Designing a minibinder against a TetR-type protein

The starting design is a 68-residue helical minibinder that rests its first two helices against the target, an HTH tetR-type domain-containing protein from Chloroflexota. Nothing here is measured: all structures and effects on binding are computed predictions.

Starting design: DFRDRKRIQREFYRALKKLEREVLGSESLSSAERFELARMIQKAILAVANGASESEIEKAIEEIKKAL

Target: MPYPSKLDSETLVSAAFDMIEQGGVEAFSMHKLAAEFGVKTASLYRYFNKEALIQAVNTQTYTHIVQTMYDAVAVDADPAQRLLVAAKAMYAYAHQHPVTYMLAFRNSDDNLRPDEDATEQSVLPLQAIMAEISGEADSLAALRGLQALAHGFISLTLAGQYRRGGDLEAHFEQAIMAYLRGWQ

The predicted pose of the binder on its target:
Amino acid sequence: MPYPSKLDSETLVSAAFDMIEQGGVEAFSMHKLAAEFGVKTASLYRYFNKEALIQAVNTQTYTHIVQTMYDAVAVDADPAQRLLVAAKAMYAYAHQHPVTYMLAFRNSDDNLRPDEDATEQSVLPLQAIMAEISGEADSLAALRGLQALAHGFISLTLAGQYRRGGDLEAHFEQAIMAYLRGWQ
Amino acid sequence: DFRDRKRIQREFYRALKKLEREVLGSESLSSAERFELARMIQKAILAVANGASESEIEKAIEEIKKAL
Repeated sequence: MPYPSKLDSETLVSAAFDMIEQGGVEAFSMHKLAAEFGVKTASLYRYFNKEALIQAVNTQTYTHIVQTMYDAVAVDADPAQRLLVAAKAMYAYAHQHPVTYMLAFRNSDDNLRPDEDATEQSVLPLQAIMAEISGEADSLAALRGLQALAHGFISLTLAGQYRRGGDLEAHFEQAIMAYLRGWQ
Repeated sequence: DFRDRKRIQREFYRALKKLEREVLGSESLSSAERFELARMIQKAILAVANGASESEIEKAIEEIKKAL
């Protein structure tokens, strides 16, 4: 990954994301980040403290996943196909960025969780699609089930817990479609 | 300072969430138009999360409003 040529909030979050993806959050340090920009560590604290920067990384991860899902959805497909494509986009994103994906979903500490202001409405368009299958009254429950299935499958895949072989991406697709048929 | 930055970010998120509610609740937009605008809003939210400049975010909001 190329290092940024200028210091600002955007380049700091991007560099922190890359450092955490490469080395994990436990090895991440503000000193190492400052060294990457050729600045004193104190210069970074004008933008973020460590916890705020990790939260920003987690917020970026969550919002990037959502954007990737929306970019993948064809507006003229049937609702089950639209949700399947969104789930597959999430699956693909998680495999490209496994460390930051798991970090964004791992933390229960409010200071490190994705920023609620950025994320609380992010799934509403997906819930609207789900409502075309489940009806509006059941759409929250139906979407939560879909999220749990997708995240659970992805998490187990990334943890290497599916050791008996097989085409895991195809099994993921089969699981998602079986779930959605259950709501039809 | 980062506290002022966080406050500014919160205001942008609030504005974008308001736009999203307007888009999703619109009876005059087609389903395709609602989804495309929601995608533009999510792209702007990502820009806020990534620390994009105020100018960049303001331009994104204006573009969404013009399309609404």

Helix 1 runs from the target's Y47 and F48 past its acidic D117 and E120 to its nonpolar L124 and P125. Helix 2 follows the target from V75 to Q60. Residues belong to the binder unless assigned to the target. Each variant is built on the baseline, the best design so far, and compared with it.

1. Problem: What follows from L to F at position 24 and F to S at position 35? L24 in helix 1 touches target L124 and P125; F35 in helix 2 touches target Y70, V73 and V75. Solution: Predicted affinity is much lower, and the baseline stays. The variant cannot be placed reliably. Lost aromatic packing, crowding by F24, or both may be responsible.

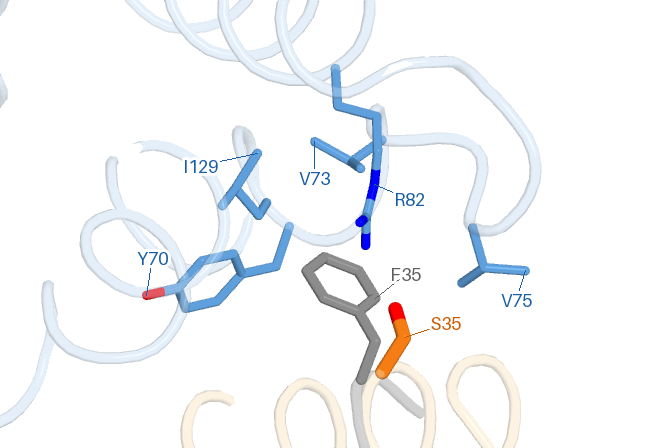
F to S at position 35, overlaid on the earlier pose, with the old side chain gray, the new one orange, and target Y70, V73 and V75 blue. In every panel, a dashed line is a polar contact in that particular model; the description keeps to bonds found in a majority of the models.

2. Problem: What does K to R at positions 17 and 43 do? K17 in helix 1 forms salt bridges with target D117 and E120; K43 in helix 2 touches target Q67. Solution: The variant is predicted to bind more weakly and is dropped. R43 pairs with target D71, but R17 only grazes its partners, a loss that probably outweighs the gain.

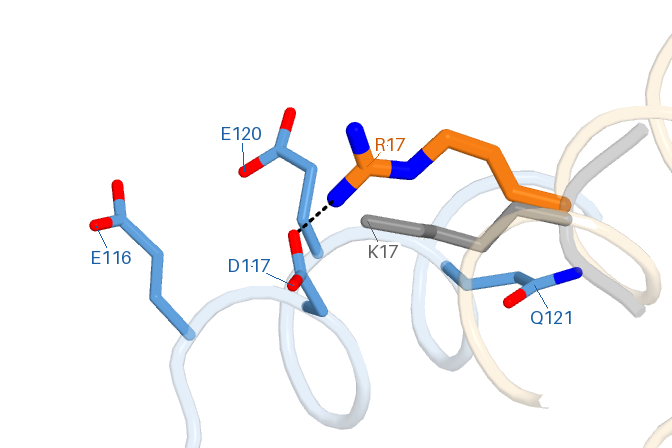
K to R at position 17, with target D117, E120 and Q121.

3. Problem: E56 in helix 3 lies near the target's similarly charged E10. How does E to K at position 56 fare? Solution: It is expected to enhance affinity and enters the baseline. K56 forms a salt bridge with target E10, apparently turning repulsion into attraction.

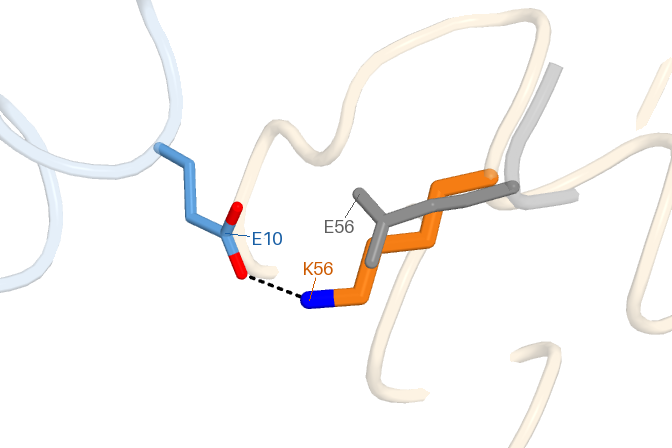
E to K at position 56, with target E10.

4. Problem: What about R to Q at position 21 with I to L at position 45? R21 in helix 1 hydrogen-bonds to target Q121; I45 in helix 2 sits against target A118. Solution: The predicted effect is strongly negative, so neither is kept. Q21 has no lasting contact, and L45 shifts to target Q121. Leucine's different branching may fit poorly, though the substitutions are not separated.

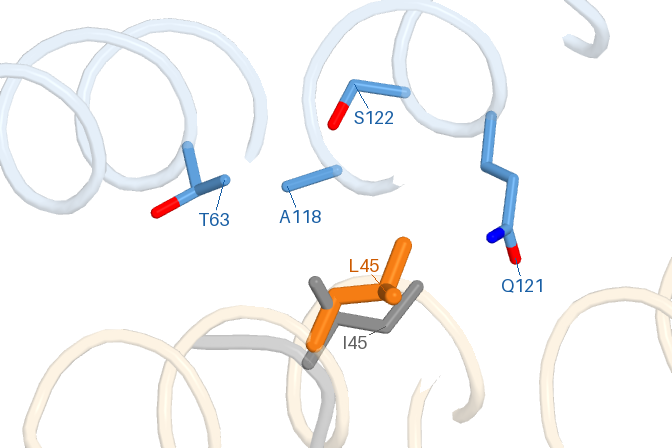
I to L at position 45, with target A118 and Q121.

5. Problem: Y13 in helix 1 lies against target D117 and A118. What comes of Y to R at position 13? Solution: The variant is predicted to bind much more weakly and is discarded. No dependable binding arrangement emerges, suggesting that a positive charge cannot replace the ring's packing, even beside an acid.

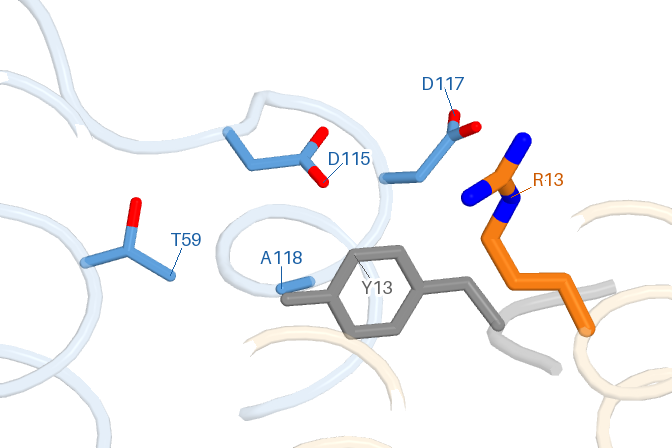
Y to R at position 13, with target D115, D117 and A118.

6. Problem: A49 in helix 2 touches target T59. What does A to E at position 49 bring? Solution: Predicted affinity is far lower, and alanine stays. The complex cannot be modelled with confidence; a long, charged side chain probably does not fit this close approach.

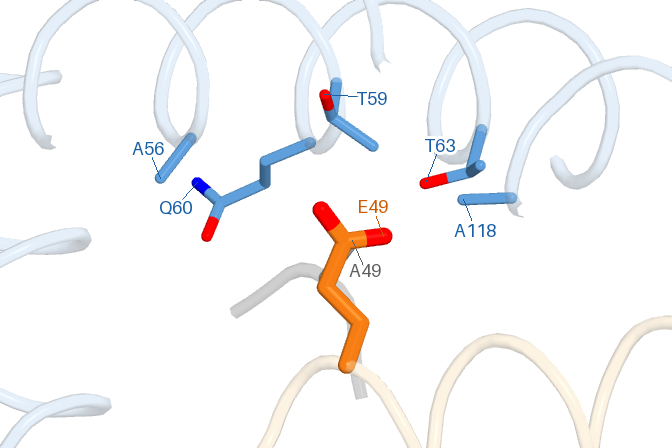
A to E at position 49, with target T59, Q60 and T63.

7. Problem: R21 hydrogen-bonds to target Q121. What happens with R to E at position 21? Solution: Predicted affinity is essentially unchanged, and the baseline stands. E21 hardly reaches target Q121, so that bond seems dispensable. This casts suspicion on L45 in variant 4.

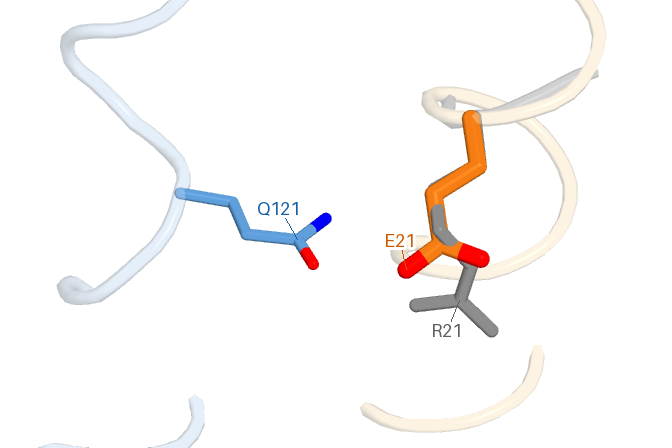
R to E at position 21, with target Q121.

8. Problem: N50 in helix 2 rests on target Q60. How does N to D at position 50 compare? Solution: It is expected to reduce affinity and is left out. D50 gains a hydrogen bond to target Q60 but brings negative charge near target E10, which likely repels it.

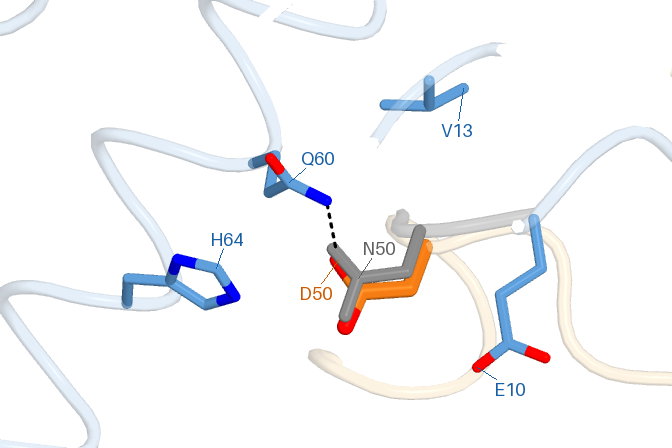
N to D at position 50, with target E10 and Q60.

9. Problem: What results from K to Y at position 6 and I to A at position 45? K6 in helix 1 hydrogen-bonds to target Q55, and I45 contacts target A118. Solution: Predicted affinity is much lower; both are rejected. Y6 finds no stable partner, A45 scarcely reaches target A118, and K17 and R21 lose hydrogen bonds to target Q121. Either substitution could loosen the interface.

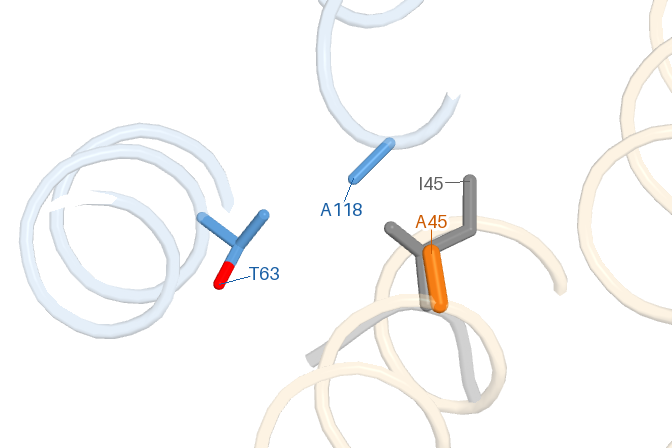
I to A at position 45, with target T63 and A118.

10. Problem: What do Q to H at position 42 and K to R at position 43 do in helix 2? Q42 touches target V66, Q67 and Y70 and hydrogen-bonds to the target's T63 backbone; K43's backbone bonds to target Q67. Solution: Predicted to bind more tightly, this variant becomes the baseline. H42 adds packing against target T63, while R43 takes over R39's salt bridge to target D71. The ring's fit, the new pairing, or both may help.

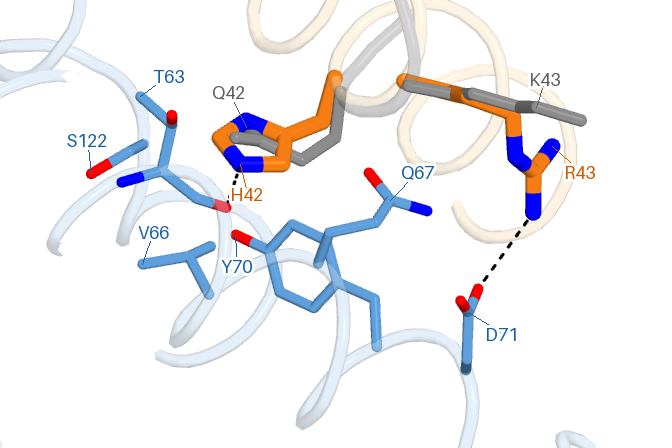
Q to H at position 42 and K to R at position 43, with target T63, Q67, Y70 and D71.

11. Problem: How do A to F at position 32 and G to N at position 51 fare? A32 in helix 2 touches target V75; G51, in a loop, shares a backbone-to-backbone hydrogen bond with target E10. Solution: The pair is expected to reduce affinity sharply and is dropped. F32 still touches target V75, while N51 trades the bond for contact with target S9. The loop may need glycine's flexibility, or F32 may be too bulky.

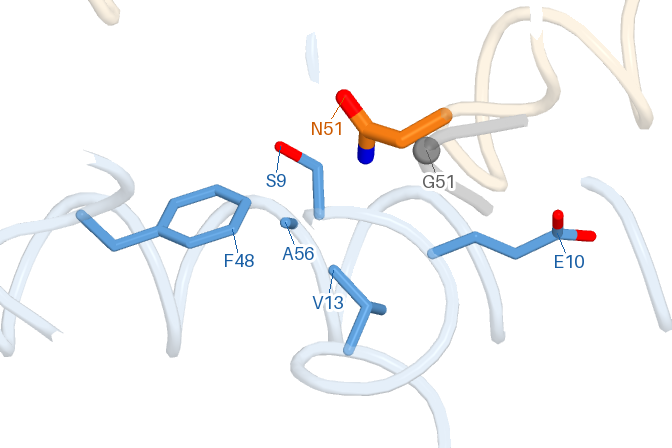
G to N at position 51, with target S9 and E10.

12. Problem: What about L to H at position 46 with N to S at position 50? In helix 2, L46 touches target T63, H64 and Q67, and N50 touches target Q60. Solution: The predicted effect is positive, and both carry forward. H46 retains the packing and hydrogen-bonds to target T63 and the backbone of target Q60 and H64; S50 bonds to target Q60. This polar patch seems to reward hydrogen bonding, though neither substitution can be credited alone.

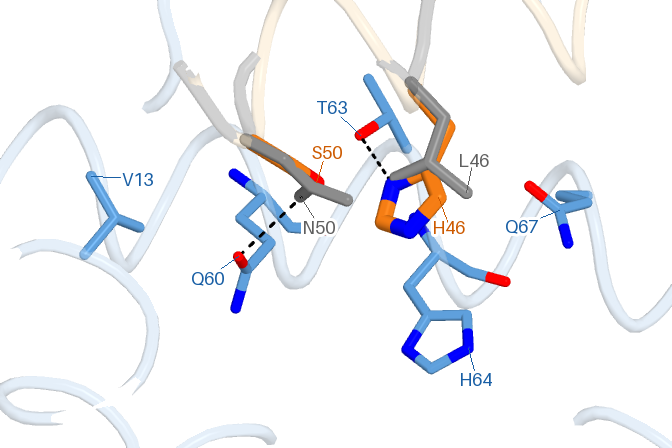
L to H at position 46 and N to S at position 50, with target Q60, T63 and H64.

13. Problem: E20 in helix 1 hydrogen-bonds to target Q121. What does E to L at position 20 change? Solution: The predicted effect is about neutral, so the baseline holds. L20 leans on target Q121, and its packing perhaps just offsets the lost bond.

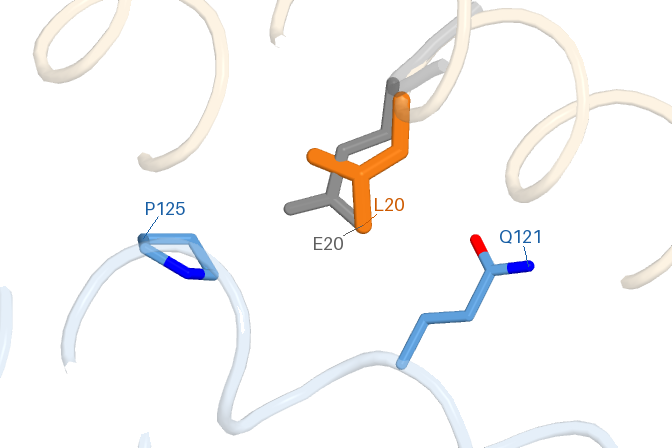
E to L at position 20, with target Q121 and P125.

14. Problem: With E20 still bonded to target Q121, what does E to M at position 20 do? Solution: Predicted affinity is higher, and M20 joins the baseline. It contacts target L124 and P125, and L24 also gains contact with that proline. The longer, flexible methionine probably reaches a nonpolar patch that L20 misses.

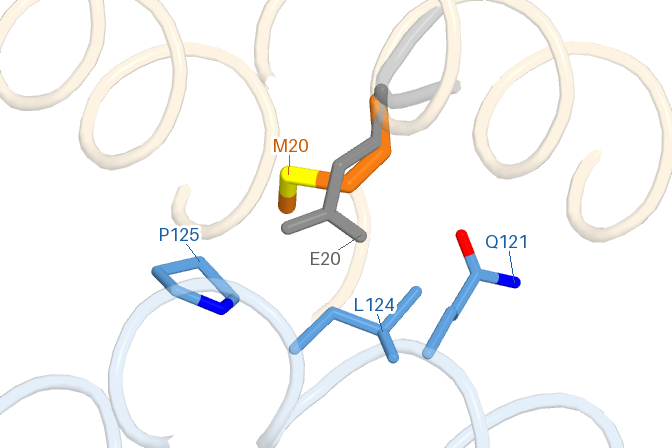
E to M at position 20, with target Q121, L124 and P125.

15. Problem: R21 now only brushes target E120 and L124. How does R to E at position 21 fare in this setting? Solution: The variant is predicted to bind about as tightly and is not adopted. E21 makes no persistent contact, suggesting that charge matters little here.

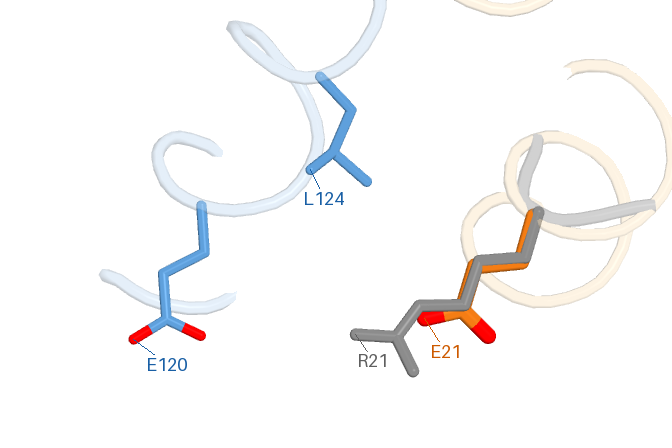
R to E at position 21, with target E120 and L124.

16. Problem: R34 in helix 2 has no regular partner on the target. What follows from R to K at position 34? Solution: Predicted affinity hardly moves, and R34 remains. K34 is equally unengaged, which likely explains the result, although S31 gains a hydrogen bond to target E132.

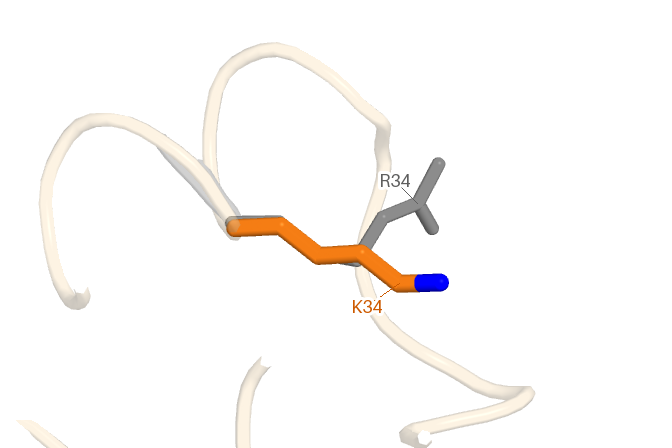
R to K at position 34, with no target residue near enough to draw.

17. Problem: R5 in helix 1 lies against target F48. What comes of R to L at position 5? Solution: Affinity is expected to stay much the same, and the baseline is retained. L5 merely skims target Y47, so the original contact may contribute little.

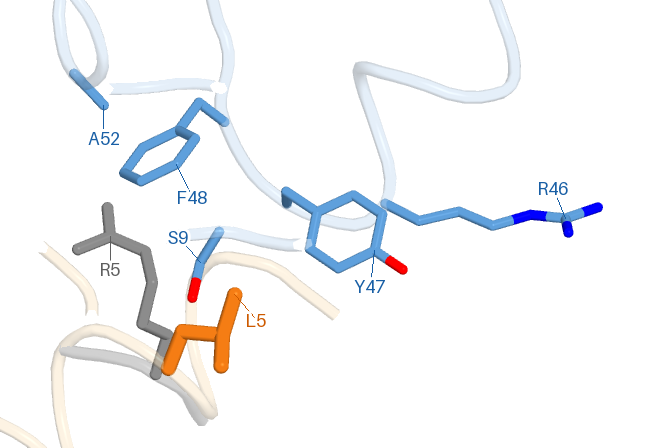
R to L at position 5, with target Y47 and F48.

18. Problem: E36 in helix 2 touches target V75. What does E to D at position 36 do? Solution: The predicted effect is negligible, and E36 stays. The shorter D36 nearly loses the contact, which is probably peripheral.

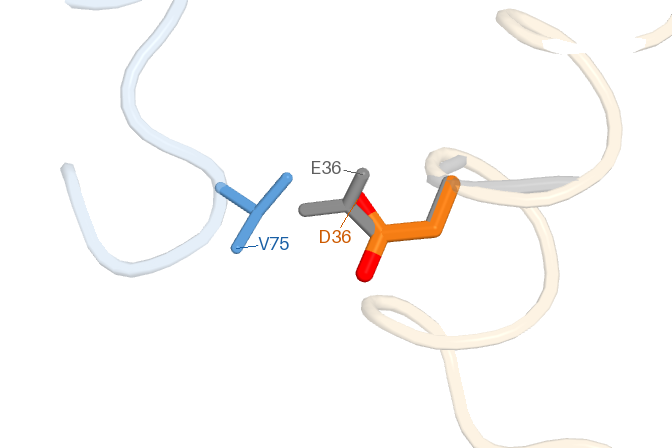
E to D at position 36, with target V75.

The best design overall is variant 14, carrying M20, H42, R43, H46, S50 and K56. It is predicted to bind much more tightly than the starting design, and its interface is modelled with confidence.

Final design: DFRDRKRIQREFYRALKKLMREVLGSESLSSAERFELARMIHRAIHAVASGASESKIEKAIEEIKKAL

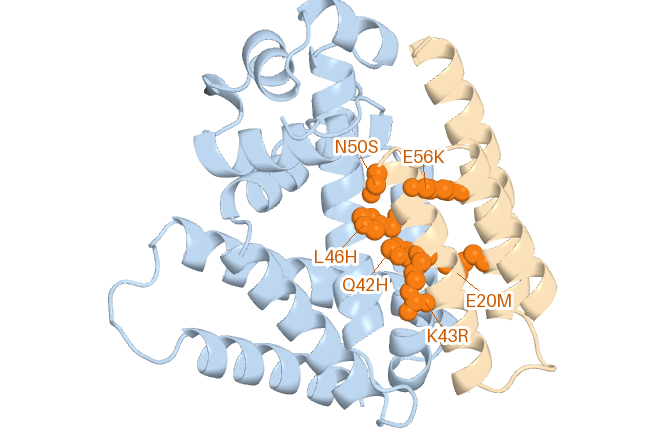
The final complex, with the target pale blue, the binder pale orange, and side chains that differ from the start as orange spheres.

Against this target, the predictions favor a helix 2 that combines packing with polar bonds: H42 and H46 along the target's Q60 to Y70 surface, and R43 facing target D71. These gains come in pairs, H42 with R43 and H46 with S50, so individual shares are unknown. Single substitutions support a positive charge at position 56 beside target E10 and a long, flexible nonpolar side chain at position 20 against target L124 and P125.

The predictions also favor keeping aromatic Y13 and small A49. Less certainly, since they change only alongside other residues, they favor keeping K17 near target E120, F35 on target Y70, V73 and V75, I45 against target A118, and G51 in the loop. Positions 5, 21, 34 and 36 tolerate the single substitutions tried. What the predictions disfavor is negative charge near target E10, large charged residues at positions 13 and 49, and probably any loss of fit at positions 35 and 45.